# Covering a Helical Groove on a CdiI Immunity Protein

The surface to be covered is mostly helical and mostly greasy: leucines, phenylalanines, a methionine and an isoleucine, with a tyrosine, a glutamate and a few polar groups toward the edges. It belongs to the target, a CdiI immunity protein domain-containing protein from Suttonella ornithocola; the sequence shown may be one domain of it. Immunity proteins of this kind protect bacteria from the toxins used in contact-dependent inhibition. The binder is a nanobody, which reaches the surface with its three loops, CDR1, CDR2 and CDR3.

Target sequence: MNEELDNLLCEKYPKIFALRHDENSCMSRGFECGEGWFDLIDTLCASIQSYIDQENEAGNPVKQVVARQVKEKLYTLRFYYNAKEVNDPFIDGMIYFAERISEKIPQE

Starting binder sequence: QVQLQESGGGLVQPGGSLRLSCAASGDTFSINIMGWYRQSPGKQRELVATILPNGATRHVYSVKGRFTISRENAKNAWYLQMNSLKPEDTGVYYCHATALFRGPSWGQGTQVTVSS

Folding the sequences together gives this model.
């Protein structure tokens, strides 16, 4: 993904992409996928962050999703995150669906 | 585009029930989150319930145990069954969908009035 779109995602979702420049994280490689998935990733991240903020505001603790790696593999989006810490079936469901939908949408 | 149409609103007494329906049309294959919001006079629009394509649901605390979101994938439709209605449930109810690539879509709203 080009530098401009990479920067936009990190600016819009700084908590999700907090590891973008951490040399000890695979996320330091940026978004290892085509630009055709920018809107897919953008709408997924907007939904995830809105859910987290809304649940925490309502007094239902949900841990912050932090992306560990975002890439294409075998024509499918792979969105790796701190799943064991978050441990939330609703977040897993949103990410899983986005990964399956990516198989039907060209990333280029 | 995704187009959303609500139905099922009306006037009901406290303790009564209503069932809201939302029908989606257009490019519906990427709908990731389906839901209902409501807006009372003078207040901000608030989430009521959401459902995912895999059937997972979430209800806000104020409606938990009284309202149930459900879906019918074959019709691209989801429903809000509202039981044990209270005057504070009065408001305009909006169906809502978030589609990957497209972002959010809203229905026009349907009035629910709970009054003796």
């Amino acid at each position: 993904m080009n530098e401009e779109l990479d920067n936009l995602l990190c600016e819009k979702y700084p908590k999700i992409f907090a590891l973008r420049h951490d040399e000890n994280s695979c996320m330091s490689r940026g978004f290892e996928c085509g630009e055709g998935w920018f809107d897919l990733i953008d709408t997924l991240c907007a939904s995830i962050q809105s859910y987290i903020d809304q649940e925490n505001e309502a007094g239902n603790p949900v841990k912050q999703v932090v992306a560990r790696q975002v890439k294409e593999k075998l024509y499918t989006l792979r969105f790796y995150y701190n799943a064991k810490e978050v441990n939330d079936p609703f977040i897993d469901g949103m990410i899983y669906f986005a990964e399956r939908i990516s198989e039907k949408i060209p990333q280029e | 585009q995704v187009q959303l149409q609500e139905s099922g609103g009306g006037l009901v007494q406290p303790g009564g029930s209503l069932r809201l329906s939302c029908a989606a049309s257009g490019d519906t294959f990427s709908i990731n989150i389906m839901g209902w919001y409501r807006q009372s006079p003078g207040k901000q629009r608030e989430l009521v319930a959401t459902i995912l394509p895999n059937g997972a649901t979430r209800h806000v605390y104020s409606v938990k145990g009284r309202f149930t979101i459900s879906r019918e994938n074959a019709k691209n439709a989801w429903y809000l069954q509202m039981n044990s209605l209270k005057p504070e449930d009065t408001g305009v109810y909006y169906c809502h969908a978030t589609a990957l690539f497209r972002g959010p879509s809203w229905g026009q709203g349907t009035q629910v009035t709970v009054s003796s």

Residues are numbered sequentially along each chain, not by an antibody scheme. Structures and outcomes alike are computed, not measured: each effect comes from comparing how favorably a structure prediction model rates the interfaces.

In the starting model, binder L100 and F101 (CDR3) sit among target L40, L44, F97, A98, I101 and I105. Binder R58 (CDR2) pairs with target E55, while L52 and P53 (CDR2) and F29, N32 and I33 (CDR1) cover F90, M94, F97 and their neighbors. Each candidate below is compared with the incumbent, the best design so far.

## F29L + T50I

Problem: The first candidate changes F29 in CDR1 and T50 in CDR2. Is the predicted effect of F29L + T50I on affinity positive, negative, or null?

Solution: Negative, and by a large predicted margin, so the starting design remains the incumbent. There, F29 packs against target I101 and I105, while T50 only grazes F90. The candidate gives no reliable model, so its new contacts cannot be read. Leucine lacks the aromatic ring of phenylalanine, which may weaken the F29 contact, but the pair does not show which replacement does the harm.

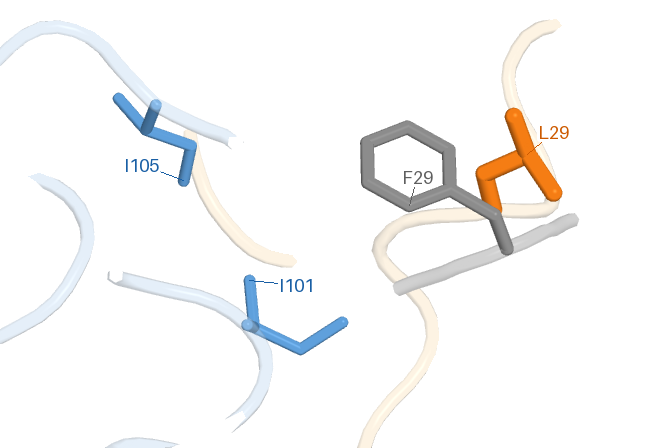
Close-up of F29L, with the old side chain in gray, the new one in orange and target residues I101 and I105 in blue. In every panel, a dashed line is a polar contact in that particular model; the text counts only contacts that most of the models share.

## N32Q + T50S

Problem: This candidate lengthens a CDR1 amide and trims a CDR2 side chain. Quick question: does N32Q + T50S make the binder bind the target better, as predicted?

Solution: Yes, predicted binding goes up, and by a lot; this candidate becomes the incumbent. N32 packs only on target F97. Q32 packs on both M94 and F97, and its side chain hydrogen-bonds to the backbone of M94. The extra length of glutamine probably helps it get there. S50 touches F90 as lightly as T50 did, so the contacts point to Q32, though the two replacements are not separated.

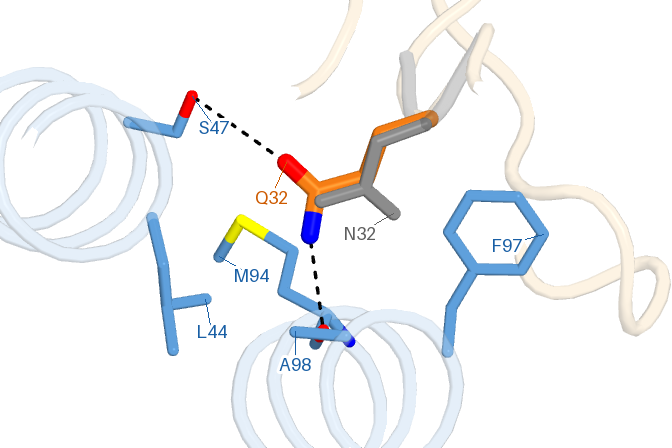
Close-up of N32Q, with target residues L44, S47, M94, F97 and A98.

## P53T + R58K

Problem: Both replacements fall in CDR2, and the second keeps a positive charge. I'd be much obliged if you could tell me whether P53T + R58K improves the predicted affinity of this binder for the target.

Solution: No, predicted affinity drops sharply, and the incumbent stays. P53 packs on target F97. R58 packs on Y51 and F90, hydrogen-bonds to Q54 and forms a salt bridge with E55. No dependable pose emerges for the candidate. Lysine keeps the charge but has a single amine where arginine has a broad guanidinium group, so it may not replace all of those contacts. The share owed to P53T is unknown.

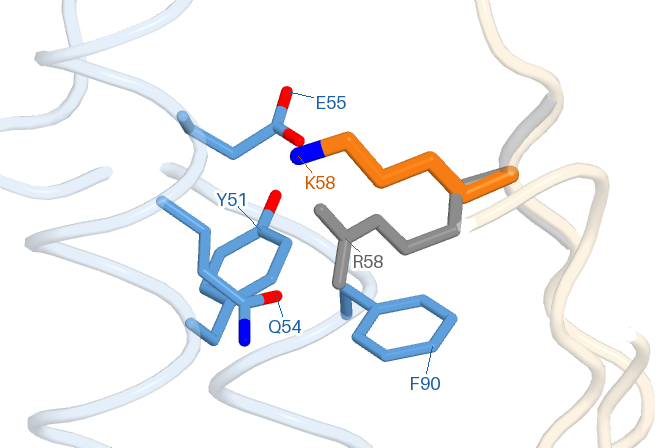
Close-up of R58K, laid onto the earlier design's pose, with target residues Y51, Q54, E55 and F90.

## P53N + A56Y

Problem: Here CDR2 receives an amide at one position and a large aromatic ring at another. Sort P53N + A56Y into one of three predicted bins: stronger binder, weaker binder, or no change.

Solution: Weaker binder, with a large predicted loss; the incumbent is kept. P53 lies against target F97, and A56 makes only slight contact with F90. The model of the candidate is too uncertain to show what replaces them. Asparagine is more polar than proline, a plausible handicap beside a phenylalanine, while tyrosine is far bulkier than alanine. Either could be responsible.

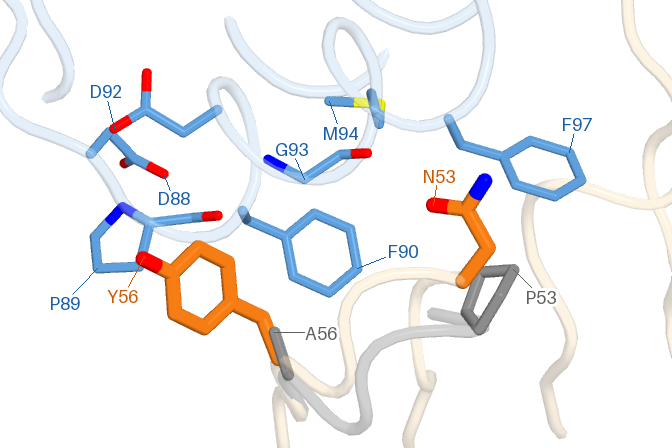
Close-up of P53N and A56Y, laid onto the earlier design's pose, with target residues D88, P89, F90, D92, G93, M94 and F97.

## Q32H + I33D

Problem: Two neighbors in CDR1 change together, and one gains a negative charge. Is the predicted effect of Q32H + I33D on affinity positive, negative, or null?

Solution: Negative, again by a wide predicted margin, and the incumbent holds. Q32 packs on target M94 and F97 and hydrogen-bonds to the M94 backbone; I33 packs on M94. The candidate's pose cannot be trusted, so the fate of these contacts is unclear. A charged aspartate in place of a greasy isoleucine beside methionine is a likely cost, but Q32H may contribute too.

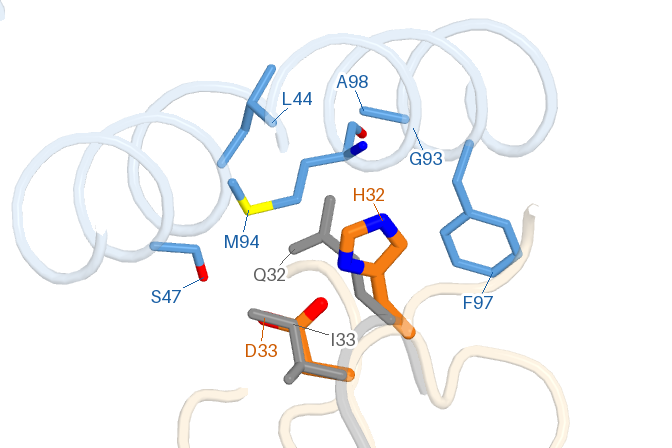
Close-up of Q32H and I33D, laid onto the earlier design's pose, with target residues L44, S47, G93, M94, F97 and A98.

## Q32N + L100V

Problem: This candidate shortens one side chain in CDR1 and another in CDR3. Quick question: is Q32N + L100V predicted to make the binder bind the target better?

Solution: No, it is predicted to bind far worse, and the incumbent stays. This time the new contacts are visible. N32 keeps F97 but loses M94, including the hydrogen bond to its backbone. L100 packs on target L40, L44, F97, A98 and I101; V100 keeps only L40, though its backbone hydrogen-bonds to T43. F101 loses its own backbone bond to T43, and F29 loses I105. Smaller side chains probably fill this surface less well, but the two effects remain entangled.

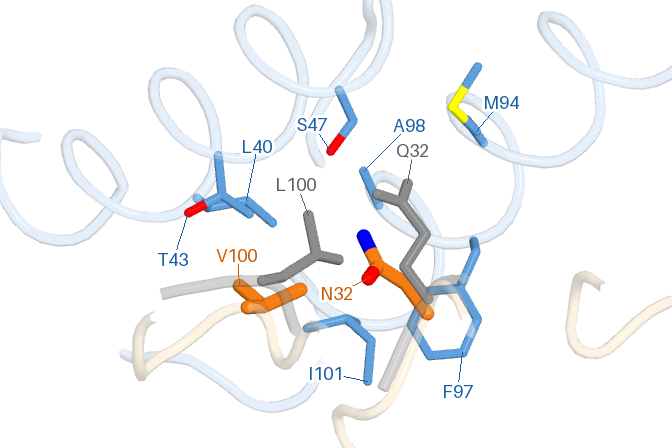
Close-up of L100V and Q32N, with target residues L40, T43, S47, M94, F97, A98 and I101.

## I33W + F101Y

Problem: A CDR1 isoleucine becomes a much larger aromatic, and a CDR3 phenylalanine gains a hydroxyl. I'd be much obliged to know whether I33W + F101Y improves the predicted affinity of this binder for the target.

Solution: No, predicted affinity falls steeply, and the incumbent is unchanged. I33 packs on target M94. F101 packs on D39, L40 and I105, with a backbone hydrogen bond to T43. The candidate yields no pose firm enough to compare. Tryptophan may simply be too big for the space isoleucine fills, but this pair alone cannot settle the matter.

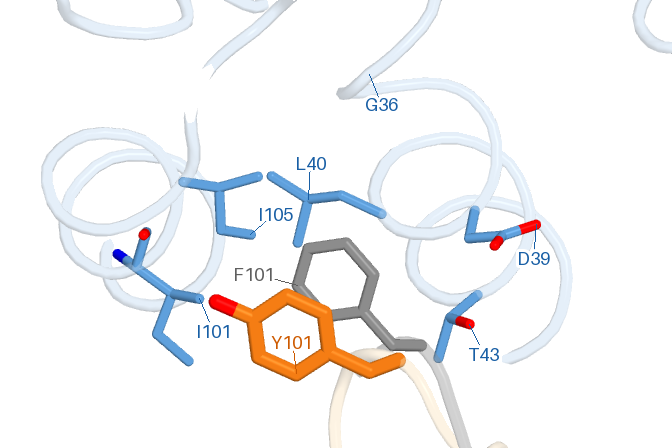
Close-up of F101Y, with target residues G36, D39, L40, T43, I101 and I105.

## F29V + F101Y

Problem: The same CDR3 replacement returns, now beside a smaller side chain in CDR1. Sort F29V + F101Y into one of three predicted bins: stronger binder, weaker binder, or no change.

Solution: No change is predicted, and the incumbent stays. F29 packs on target I101 and I105, whereas V29 only brushes F97, I101 and K104. Y101 keeps every contact of F101 and adds a side-chain hydrogen bond to the backbone of G36. A loss in CDR1 may be offsetting a gain in CDR3. The result also suggests that F101Y is not, by itself, the main fault in the previous candidate.

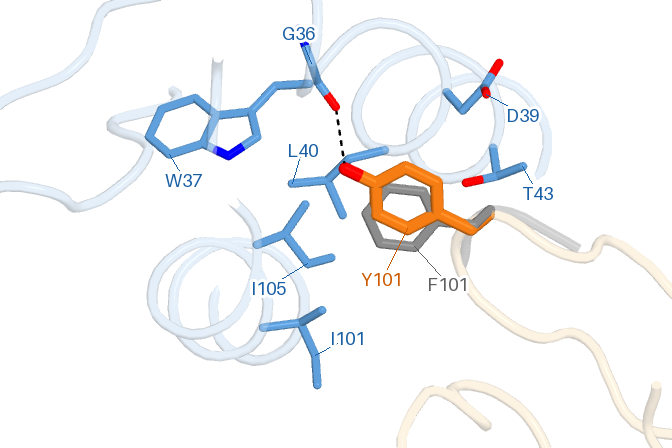
Close-up of F101Y, with target residues G36, W37, D39, L40, T43, I101 and I105.

## P53V + A56L

Problem: Two CDR2 positions now receive greasy, branched side chains. Is the predicted effect of P53V + A56L on affinity positive, negative, or null?

Solution: Negative, with a large predicted drop, so the incumbent remains. P53 packs on target F97 and A56 barely reaches F90. The candidate's placement is not modelled with confidence. Valine is greasy like proline, so lost greasiness is a poor explanation; proline's rigid ring may matter, or leucine may be too large at 56.

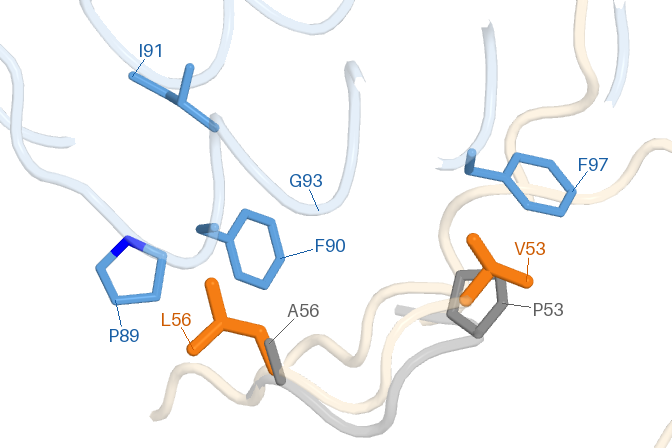
Close-up of P53V and A56L, laid onto the earlier design's pose, with target residues P89, F90, I91, G93 and F97.

## S30G + P53V

Problem: P53V returns, this time with a CDR1 serine stripped to glycine. Quick question: would S30G + P53V be predicted to make the binder bind the target better?

Solution: No, much worse binding is predicted, and the incumbent is retained. S30 makes only slight contact with target F97 and I101, while P53 packs on F97. Again no trustworthy pose is available. P53V is common to this candidate and the last, which makes it a suspect, but glycine's added flexibility could also play a part.

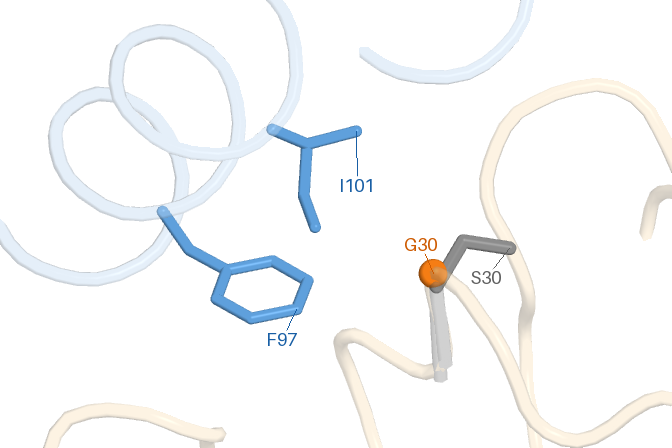
Close-up of S30G, laid onto the earlier design's pose, with target residues F97 and I101.

## P104E

Problem: A single replacement puts a negative charge at the far end of CDR3. I'd be much obliged if you could say whether P104E improves the predicted affinity of this binder for the target.

Solution: No, predicted affinity drops, plainly though not drastically, and the incumbent stays. Neither P104 nor E104 has a steady contact with the target. The one visible loss is elsewhere, where F29 no longer packs on I105. An indirect effect is possible, but the contacts do not explain how residue 104 would cause it.

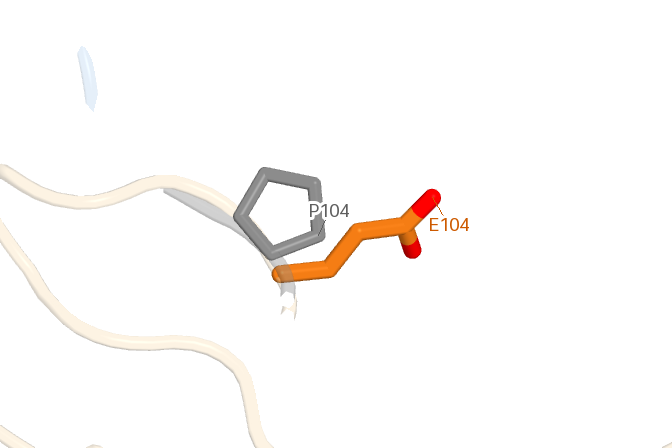
Close-up of P104E, with no target residue close enough to be drawn.

## S30G + L52V + T57I + T98N

Problem: Four replacements arrive together, spread over all three loops. Sort S30G + L52V + T57I + T98N into one of three predicted bins: stronger binder, weaker binder, or no change.

Solution: Stronger binder, by a clear predicted margin, and this candidate becomes the incumbent. N98 hydrogen-bonds to target S47, which T98 only grazes. Nearby, the unchanged N54 gains a side-chain hydrogen bond to the P89 backbone and packs on G93, while A56 packs on P89. There is a price: V52 keeps F90 but loses G93 and M94. G30 and I57 touch the target only lightly. The new polar contacts may outweigh that loss, but no single replacement earns the credit.

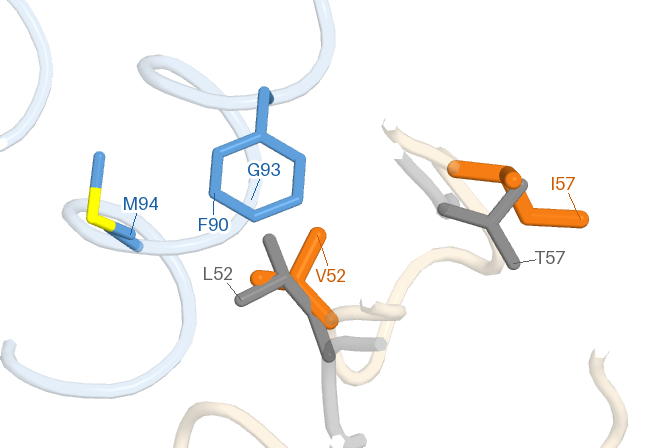
Close-up of L52V and T57I, with target residues F90, G93 and M94.

## R58H + L100H

Problem: Histidine replaces both a CDR2 arginine and a CDR3 leucine. Is the predicted effect of R58H + L100H on affinity positive, negative, or null?

Solution: Negative, by a large predicted margin; the incumbent holds. R58 packs on target Y51, E55 and F90, bonds to Q54 and pairs with E55. L100 packs on L40, L44, F97, A98 and I101. The candidate has no dependable pose. Histidine is shorter and less reliably charged than arginine, and more polar than leucine, so both positions may suffer.

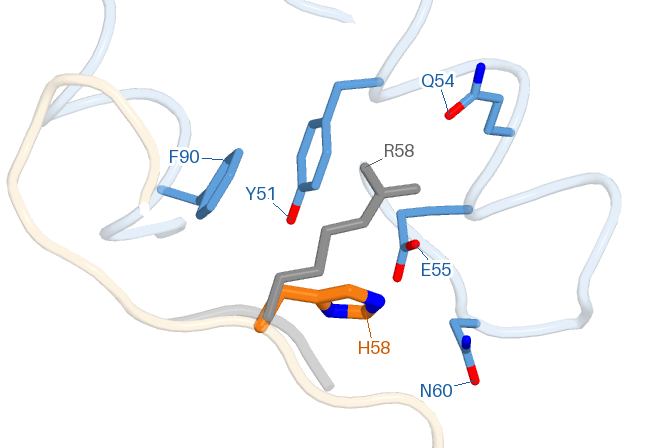
Close-up of R58H, laid onto the earlier design's pose, with target residues Y51, Q54, E55, N60 and F90.

## G30L

Problem: One CDR1 position goes from no side chain to a greasy one. Quick question: does G30L make the binder bind the target better, by prediction?

Solution: Yes, predicted binding goes up clearly, and G30L joins the incumbent. As a lone replacement, it earns the credit. L30 still makes only light contact, with target F97 and I101. Q32 gains a hydrogen bond to S47, while F29 stops packing on I101. Leucine's greasy surface suits this neighborhood, though such modest contact changes explain the gain only in part.

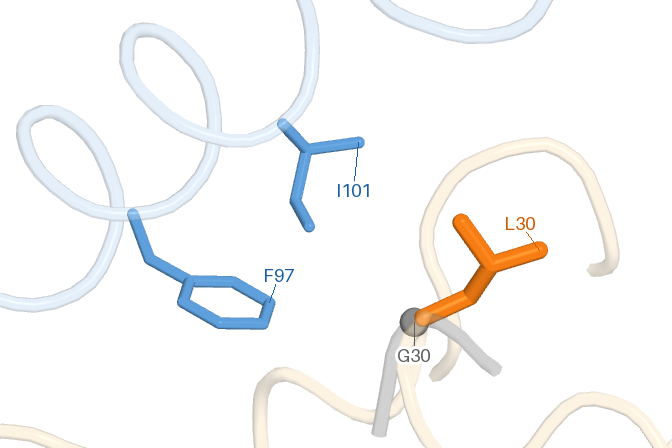
Close-up of G30L, with target residues F97 and I101.

## Q32T + I51F

Problem: This candidate shortens a CDR1 side chain and enlarges one in CDR2. I'd be much obliged to learn whether Q32T + I51F improves the predicted affinity of this binder for the target.

Solution: No, predicted affinity drops heavily, and the incumbent stays. Q32 now hydrogen-bonds to target S47 and to the backbone of M94, and packs on M94 and F97. I51 only skims F90. The candidate's pose is unreliable. Threonine is shorter than glutamine and has no amide, so it may not keep both bonds, but the bulk of F51 could also disturb the loop.

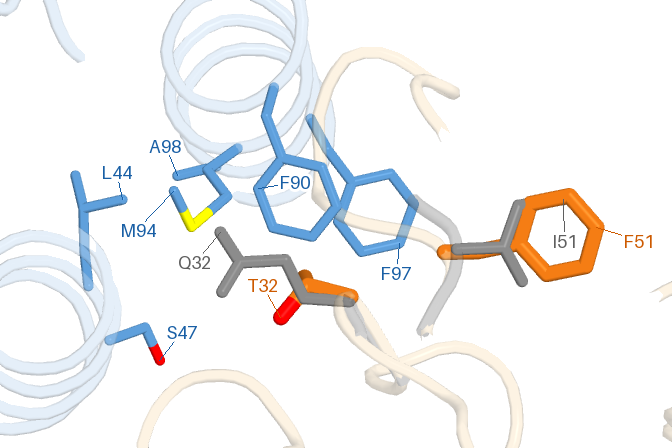
Close-up of Q32T and I51F, laid onto the earlier design's pose, with target residues L44, S47, F90, M94, F97 and A98.

## S50N + R58S

Problem: In CDR2, a serine becomes an amide and the arginine becomes a small, uncharged residue. Sort S50N + R58S into one of three predicted bins: stronger binder, weaker binder, or no change.

Solution: Weaker binder, with a large predicted loss, and the incumbent is kept. S50 hardly meets target F90, but R58 packs on Y51, E55 and F90, bonds to Q54 and pairs with E55. No confident model shows what follows. Serine has no charge with which to answer E55, a likely cause, though S50N is not cleared.

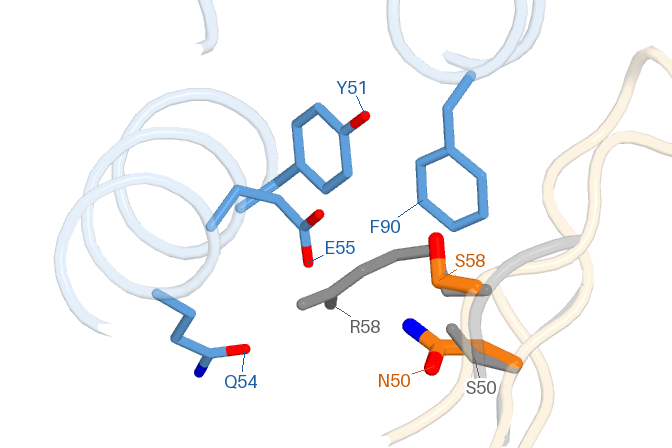
Close-up of R58S and S50N, laid onto the earlier design's pose, with target residues Y51, Q54, E55 and F90.

## V52L + A56V

Problem: Two greasy CDR2 side chains each grow a little. Is the predicted effect of V52L + A56V on affinity positive, negative, or null?

Solution: Positive, by a clear predicted margin, and the candidate becomes the incumbent. V52 packs only on target F90; L52 packs on F90, G93 and M94. V56 keeps the partners of A56, P89 and F90. N54 loses its contact with G93 and its bond to the P89 backbone. Broader greasy contact may outweigh that loss, but the two replacements are not tested apart.

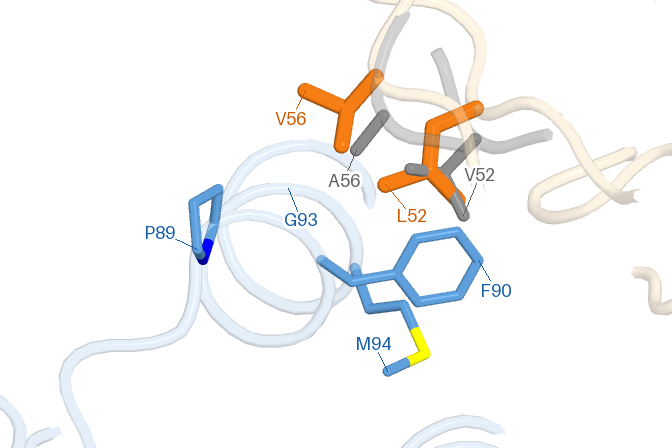
Close-up of V52L and A56V, with target residues P89, F90, G93 and M94.

## The final design

The last incumbent is the best design overall, with a predicted interface far better than the start. It carries S30L, N32Q, T50S, A56V, T57I and T98N; position 52 is leucine again, as it was at the outset.

Final binder sequence: QVQLQESGGGLVQPGGSLRLSCAASGDTFLIQIMGWYRQSPGKQRELVASILPNGVIRHVYSVKGRFTISRENAKNAWYLQMNSLKPEDTGVYYCHANALFRGPSWGQGTQVTVSS

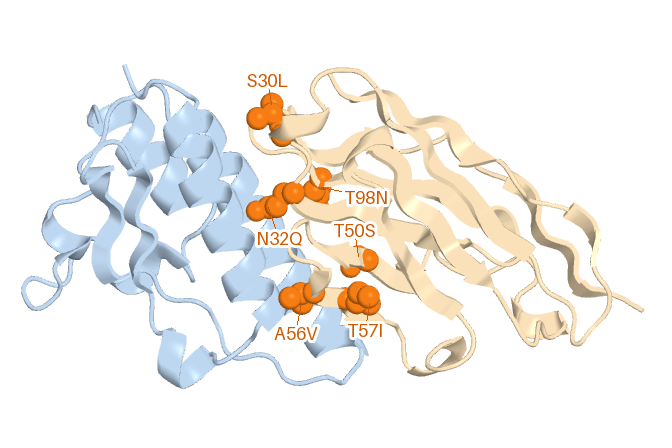
The whole final complex, with the target in pale blue, the binder in pale orange and the side chains that differ from the start as orange spheres.

## What this target wants from a binder

The predictions favor a greasy center with a few well-placed polar contacts. In CDR3, L100 covers target L40, L44, F97, A98 and I101, and both valine and histidine there come with large losses, always in company. At 101 an aromatic is favored: tyrosine looks tolerable in one pairing and fails in another, beside I33W.

In CDR2, the predictions favor arginine at 58, facing E55, Q54, Y51 and F90. Lysine, histidine and serine all appear in much weaker candidates, though never alone. Proline at 53, against F97, is also best kept: threonine, asparagine and valine all accompany large losses. S30G, present in one of those failures, later appears in a successful group, which deepens the suspicion of P53V. At 56, valine appears in a gain, while leucine and tyrosine appear only in losses shared with changes at P53. Position 52 is less clear, since valine and leucine each arrive with an improvement, but leucine makes the wider contact.

In CDR1, glutamine at 32 is favored for reaching M94, F97 and S47; histidine, asparagine and threonine all sit in failed pairs. Isoleucine at 33 suits the M94 area better than aspartate or tryptophan appears to, with the same caution about partners. Leucine at 30 has the cleanest support, having been tested alone. F29 seems more negotiable, since valine is tolerated alongside F101Y.

What to avoid, on these predictions, is charge or excess bulk against the greasy center, the loss of R58's positive charge near E55, and a negative charge at 104, which weakens the design even without touching the target.